# Nanobody variants against Spx

The target is the regulatory protein Spx from Lactococcus.

Target sequence: MLKIYTISSNQETKEAERWLYAHKVKFIEVDLLKELVSTEEILRIVSLTEHGVEEIVETETRAYTRLNLNFKDLKLEDFMELLEENATLLKVPLMLDEKQLQIGFDEDKMQRFLEKPSKKVTDLEQQEMHTG

Starting nanobody sequence: QWQLVESGGGLVQAGGSLRLSCTASGFTFDNYRTGWYRQTAGNEREWVAFIILSRFTIYADSVKGRFTISRDNAKNTVYLQMNSLKPEDTAVYYCAAENVFNFSETHWGQGTPVTVSS

Folding the sequences together gives this model.
Amino acid sequence: MLKIYTISSNQETKEAERWLYAHKVKFIEVDLLKELVSTEEILRIVSLTEHGVEEIVETETRAYTRLNLNFKDLKLEDFMELLEENATLLKVPLMLDEKQLQIGFDEDKMQRFLEKPSKKVTDLEQQEMHTG
Amino acid sequence: QWQLVESGGGLVQAGGSLRLSCTASGFTFDNYRTGWYRQTAGNEREWVAFIILSRFTIYADSVKGRFTISRDNAKNTVYLQMNSLKPEDTAVYYCAAENVFNFSETHWGQGTPVTVSS
Repeated sequence: MLKIYTISSNQETKEAERWLYAHKVKFIEVDLLKELVSTEEILRIVSLTEHGVEEIVETETRAYTRLNLNFKDLKLEDFMELLEENATLLKVPLMLDEKQLQIGFDEDKMQRFLEKPSKKVTDLEQQEMHTG
Repeated sequence: QWQLVESGGGLVQAGGSLRLSCTASGFTFDNYRTGWYRQTAGNEREWVAFIILSRFTIYADSVKGRFTISRDNAKNTVYLQMNSLKPEDTAVYYCAAENVFNFSETHWGQGTPVTVSS
């Protein structure tokens, strides 16, 4: 099941959700201001980044400025605790399933969420949410 | 200054098992995702498995269910248990430690050959 982590009324999140809905991709929205994100989920997000944790950190927030983070001196365990306490440090939307992370709305990259059996023709629409 | 030393490779028959080890010196794994890539001749290295903080693991689809990665922080060592080996698992296996805050900081081992005969 695809999850979309978001903060309140994020416009980019709405655009991503419209795209997913139009392509019949089922998803669960998780509002970071209303729900705590587990340590295990944070580790899963970290493990799926392409270039490192800085990919998922929103640097244009009061939380980021107030915390004055220096990634060179930061321990990963401490960073995970900071994220649990300061969910606005995360870039949103963050979209992930069991295998993949997508940061922000990007139509080309979001093709990765169009789940389908292995295909012999174009593999639009014939969507199973999860095969196994 | 930094070093990753791999061991445990070799020749094994299909269906068999091998256990790879990779020990770090000059740094610790605290902020690294550590794991394994593999490479066949003429191809790019492909990702196999990673572990973070000795408790979160992720595997490539081609090895899921057959390979198990683990980490012993006291020995500064990461292990790859490879079971149910297939000829297509034949490759040079490279240990890697990637700083989770900056993946351009990556340490590589020298590689250990694994050959799976049918």

All structures and changes in binding described here are computational predictions, not experimental observations.

## Mutant 1: L53->R

Binder L53, in CDR2, rests against target L43, L76 and E77. Can arginine take its place?

Result: Predicted binding is much weaker, and no reliable pose emerges. Although target E77 is acidic, the two leucines probably make this a poor place to bury a charge.

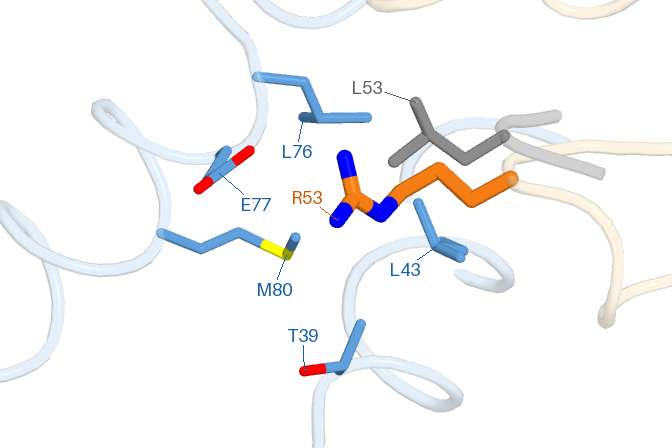
L53->R near target L43, L76 and E77, with the old side chain gray, the new one orange and target residues blue. In every panel, a dashed line is a polar contact in that particular model; the text counts only contacts that most of the models share.

## Mutant 2: D30->V, I58->H, F101->A

Binder D30 grazes target L76, and binder I58 touches target L48. In CDR3, F101 sits among target V53, F71, L74, K75, L76 and F79. What happens when all three change?

Result: There is a large predicted loss, with no dependable pose. Removing the ring from a mostly hydrophobic pocket is a plausible cause, though no edit is isolated.

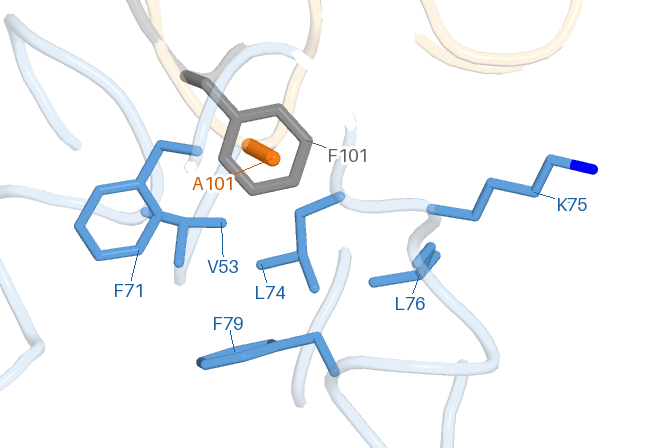
F101->A among target V53, F71, L74, L76 and F79.

## Mutant 3: F103->G

Binder F103, in CDR3, lies along the target loop of E50, H51 and G52, sharing a backbone hydrogen bond with H51. What does removing its side chain do?

Result: The mutant ranks about level with the parent sequence and is not kept. Glycine retains the backbone bond, suggesting that the ring contributes little.

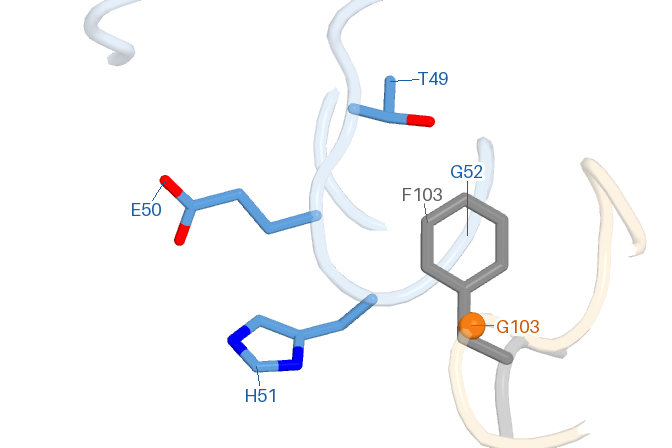
F103->G beside target E50, H51 and G52.

## Mutant 4: N31->Q

Binder N31, in CDR1, hydrogen-bonds to the backbone of target L74 and L76 and leans on K75. How does a longer amide side chain fare?

Result: The modelled interaction gets much weaker, and the binder cannot be placed confidently. Bonds to a backbone need precise geometry, which the extra methylene probably spoils.

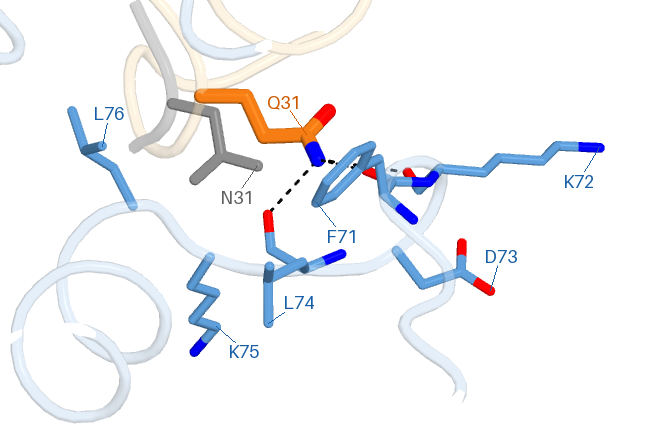
N31->Q beside target L74, K75 and L76.

## Mutant 5: N31->Q, L53->Y, I58->P

Binder N31 bonds to the target backbone at L74 and L76. In CDR2, L53 meets target L43, L76 and E77, while I58 meets target L48. What follows from replacing them together?

Result: The mutant ranks far lower and lacks a reliable pose. N31->Q is damaging alone, so the effects of the tyrosine and proline cannot be judged.

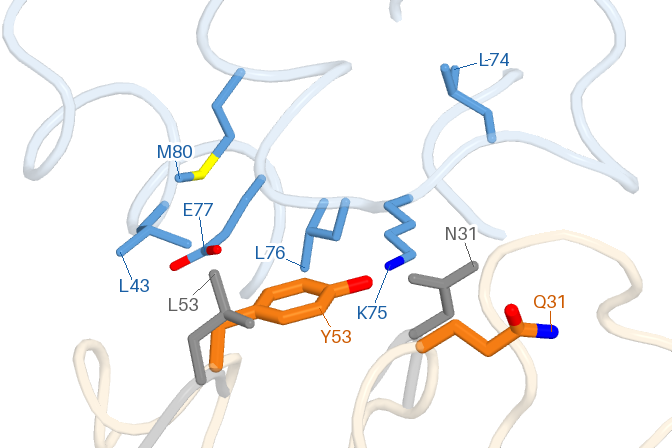
N31->Q and L53->Y laid onto the parent's pose, near target L43, L74, L76 and E77.

## Mutant 6: N31->W, F56->N, F103->I

Binder N31 bonds to target L74 and L76, binder F56 covers target L43, R44 and S47, and binder F103 lines the target's H51 loop. How does this combination rank?

Result: Predicted binding is far weaker, with no trustworthy pose. Losing the amide at 31 or the hydrophobic cover at 56 could each contribute.

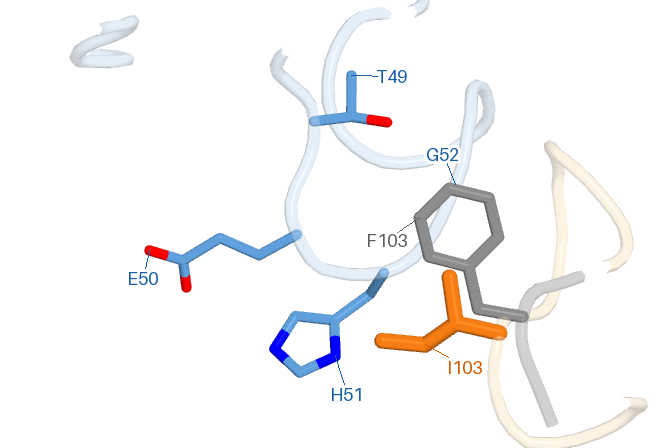
F103->I laid onto the parent's pose, beside target E50, H51 and G52.

## Mutant 7: N31->W, R33->L

Both CDR1 residues hydrogen-bond to the target backbone, N31 at L74 and L76, and R33 at S47. Can hydrophobic side chains serve here?

Result: The predicted loss is large and the pose uncertain. Neither replacement offers the same polar groups, and the outcome fits a need for N31 without isolating it.

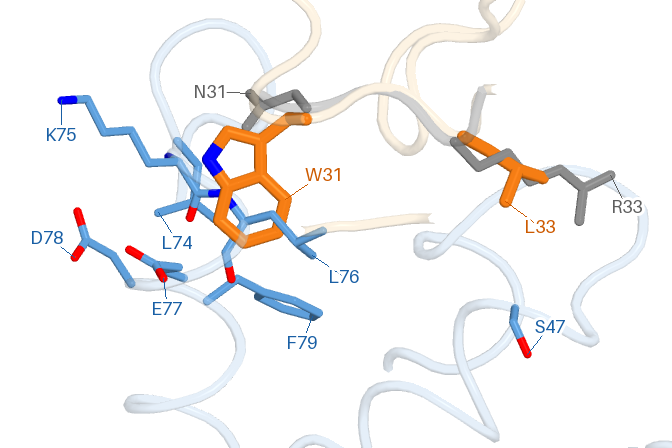
N31->W and R33->L laid onto the parent's pose, near target S47, L74 and L76.

## Mutant 8: F56->I, V100->M, F103->Y

Binder V100, in CDR3, touches target V46, V53 and L76 and shares a backbone hydrogen bond with V53. Binder F56 covers target L43, R44 and S47, and binder F103 follows the target's H51 loop. What do broadly similar side chains change?

Result: Predicted binding is about the same, and the parent sequence stays. I56 still reaches target L43 and R44. M100 keeps the backbone bond and meets target V46, G52 and L76, while Y103 touches target H51 without its former bond. These positions appear to allow some variation in shape.

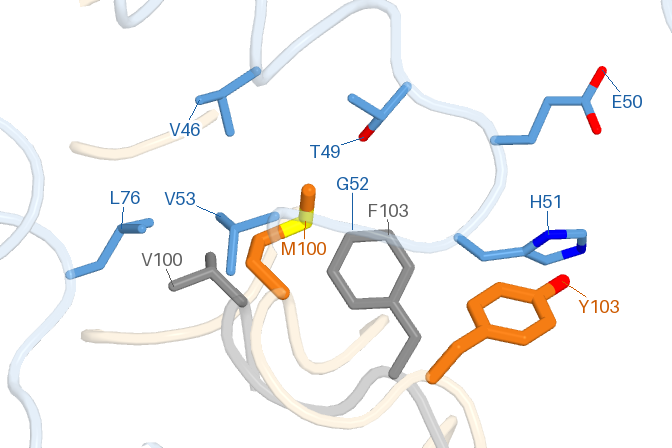
V100->M and F103->Y near target V46, H51, G52, V53 and L76.

## Mutant 9: L53->F, R55->E

Binder L53 contacts target L43, L76 and E77, while its CDR2 neighbour R55 only brushes target T39, E40 and L43. What comes of an aromatic ring and a charge reversal?

Result: The predicted gain is large, and this mutant becomes the parent sequence. F53 keeps leucine's contacts and adds target M80, while E55 has no stable contact. Binder F101 gains backbone bonds to target V53 and E54, and binder F56 reaches target E40. Binder R33 loses its bond to target S47, and binder V100 leaves target V46. Fuller packing at 53 is a plausible explanation, though the edits are not separated.

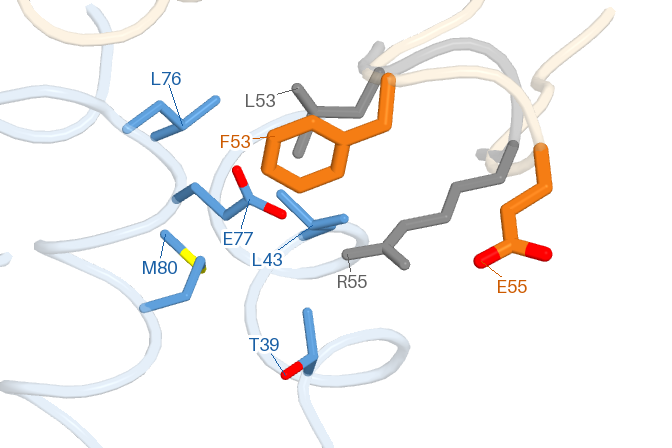
L53->F and R55->E near target T39, L43, L76, E77 and M80.

## Mutant 10: I58->N

In the new parent sequence, binder I58 only skims target S47. Does a polar residue here make a difference?

Result: The ranking is essentially unchanged, and the edit is not kept. N58 makes no lasting contact, while binder F103 picks up target V46. Position 58 seems peripheral.

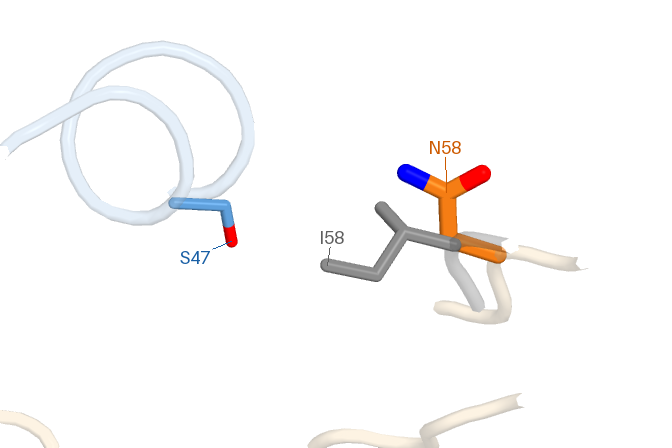
I58->N near target S47.

## Mutant 11: F53->M, F101->W, F103->L

Binder F53 covers target L43, L76, E77 and M80, binder F101 fills the pocket around target F71 and F79, and binder F103 flanks target H51. What if all three phenylalanines become other hydrophobic residues?

Result: The modelled interaction holds about steady, and the parent sequence is retained. M53 keeps the same partners, and L103 keeps the bond to target H51. W101 stays in the pocket, giving up target K75 and L76 but touching E54 and hydrogen-bonding to the L74 backbone. Hydrophobic bulk may matter more than exact identity at 53 and 101.

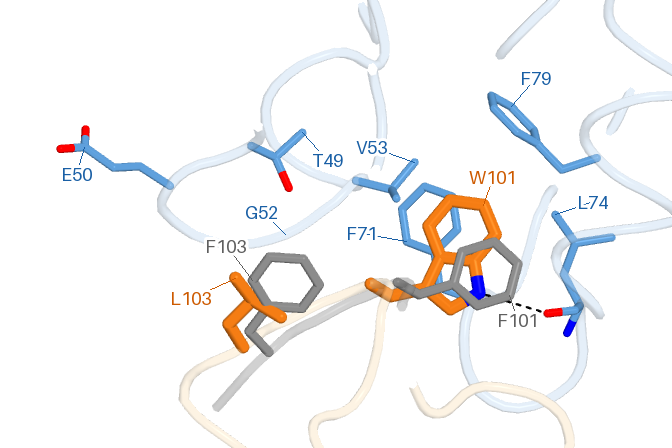
F101->W and F103->L near target G52, V53, F71, L74 and F79.

## Mutant 12: F53->S, F103->L

Binder F53 spans target L43, L76, E77 and M80, and binder F103 lies along target E50, H51 and G52. How do serine and leucine compare?

Result: The mutant ranks far lower. S53 touches only target L43, and binder positions 101 and 103 lose their backbone bonds, although binder R33 gains bonds to target S47 and T49. Since mutant 11 tolerates F103->L, the likelier cause is a small polar serine leaving the hydrophobic patch uncovered.

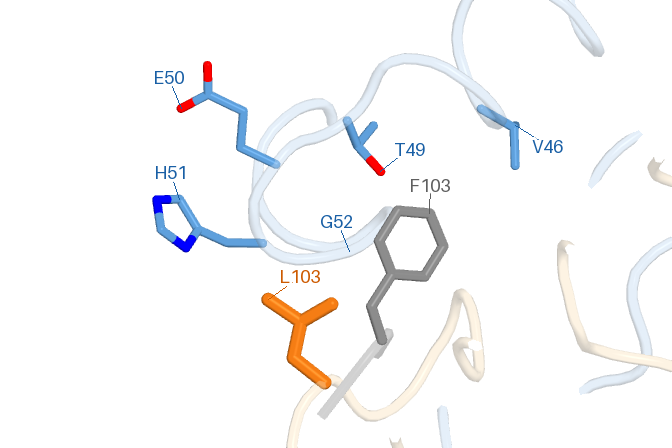
F103->L near target V46, E50, H51 and G52.

## Mutant 13: T34->M, F53->M, I58->N

Binder T34, in CDR1, has no stable target contact. Binder F53 sits on target L43, L76, E77 and M80, and binder I58 grazes target S47. What is the joint effect of these edits?

Result: Predicted binding is stronger, and all three edits are carried forward. M53 keeps the same partners, while M34 and N58 make no persistent contact. Binder F56 trades target E40 for S47, and binder D61 loses its salt bridge to target K99. These contacts do not explain the gain.

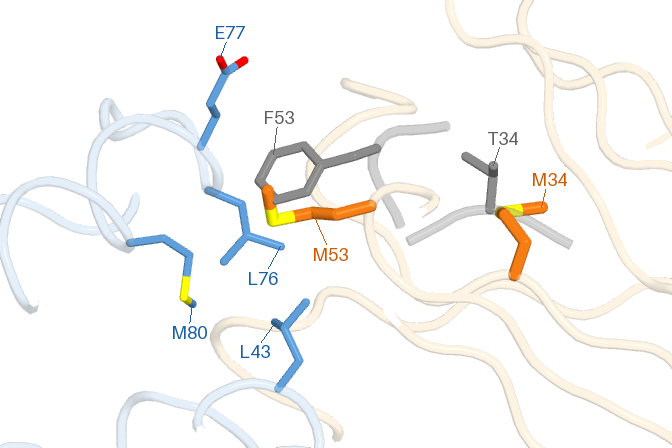
F53->M and T34->M, shown with target L43, L76, E77 and M80.

## Mutant 14: E55->R

Binder E55 now rests on target L43. What does returning to arginine do in this setting?

Result: The mutant ranks higher and becomes the parent sequence. R55 lies against target T39 and E40 and forms a salt bridge with E40, while binder N102 gains a hydrogen bond to target E54. A positive charge probably suits this acidic spot on the helix better than a negative one.

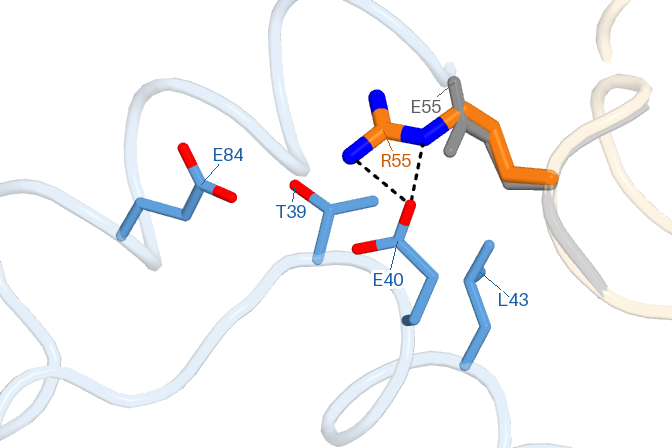
E55->R near target T39, E40 and L43.

## Mutant 15: M53->G, E98->G, N102->D

Binder M53 covers target L43, L76, E77 and M80. In CDR3, E98 has no stable target contact, and N102 hydrogen-bonds to target E54. How do two glycines and an aspartate fare?

Result: There is a large predicted loss. Neither glycine engages the target, and D102 only brushes target H51 and E54. An uncovered hydrophobic patch, repulsion from E54 and a looser CDR3 could all contribute.

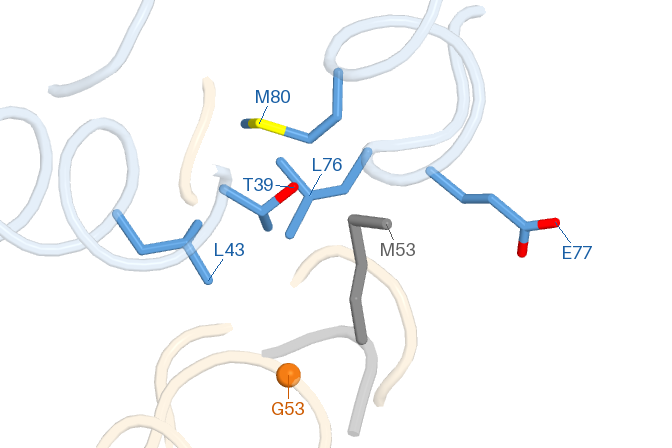
M53->G near target L43, L76, E77 and M80.

## Mutant 16: F56->R, N102->H

Binder F56 lies across target L43, R44 and S47, and binder N102 bonds to target E54. What happens with arginine and histidine?

Result: The modelled interaction gets much weaker. H102 preserves the hydrogen bond, while R56 touches target L43 and R44 but loses S47. A positive charge beside target R44 and L43 may be unfavorable, though a cost from histidine cannot be excluded.

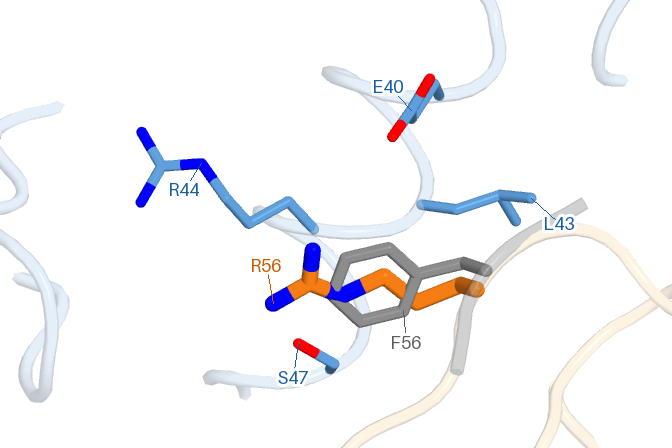
F56->R near target E40, L43, R44 and S47.

## The best design and what Spx wants

Mutant 14 is the best design overall, with predicted binding far stronger than at the start. Its net edits are T34->M, L53->M and I58->N.

Final sequence: QWQLVESGGGLVQAGGSLRLSCTASGFTFDNYRMGWYRQTAGNEREWVAFIIMSRFTNYADSVKGRFTISRDNAKNTVYLQMNSLKPEDTAVYYCAAENVFNFSETHWGQGTPVTVSS

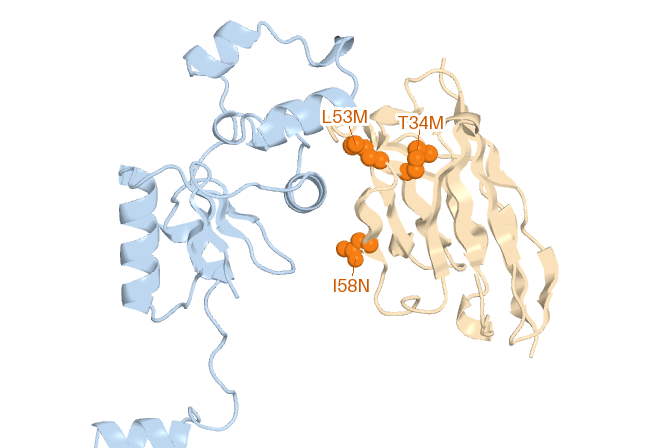
The final complex, with the target pale blue, the binder pale orange and side chains that differ from the start as orange spheres.

In CDR1, the predictions favor asparagine at 31, whose short amide reaches the backbone of target L74 and L76. In CDR2, they favor methionine or phenylalanine at 53 over target L43, L76 and M80, arginine at 55 beside target E40, and probably a hydrophobic residue at 56.

In CDR3, the higher-ranked designs place a large aromatic residue at 101 in the pocket lined by target V53, F71, L74 and F79. They also keep backbone bonds along target H51 to E54, and the best uses binder N102 to hydrogen-bond to E54. The side chains at binder positions 58 and 103 appear less important.

The predictions argue most directly against lengthening binder N31 or placing arginine at 53. Combined edits also suggest avoiding very small residues at 53 and 101, polar or charged ones at 56, and an acidic one at 102.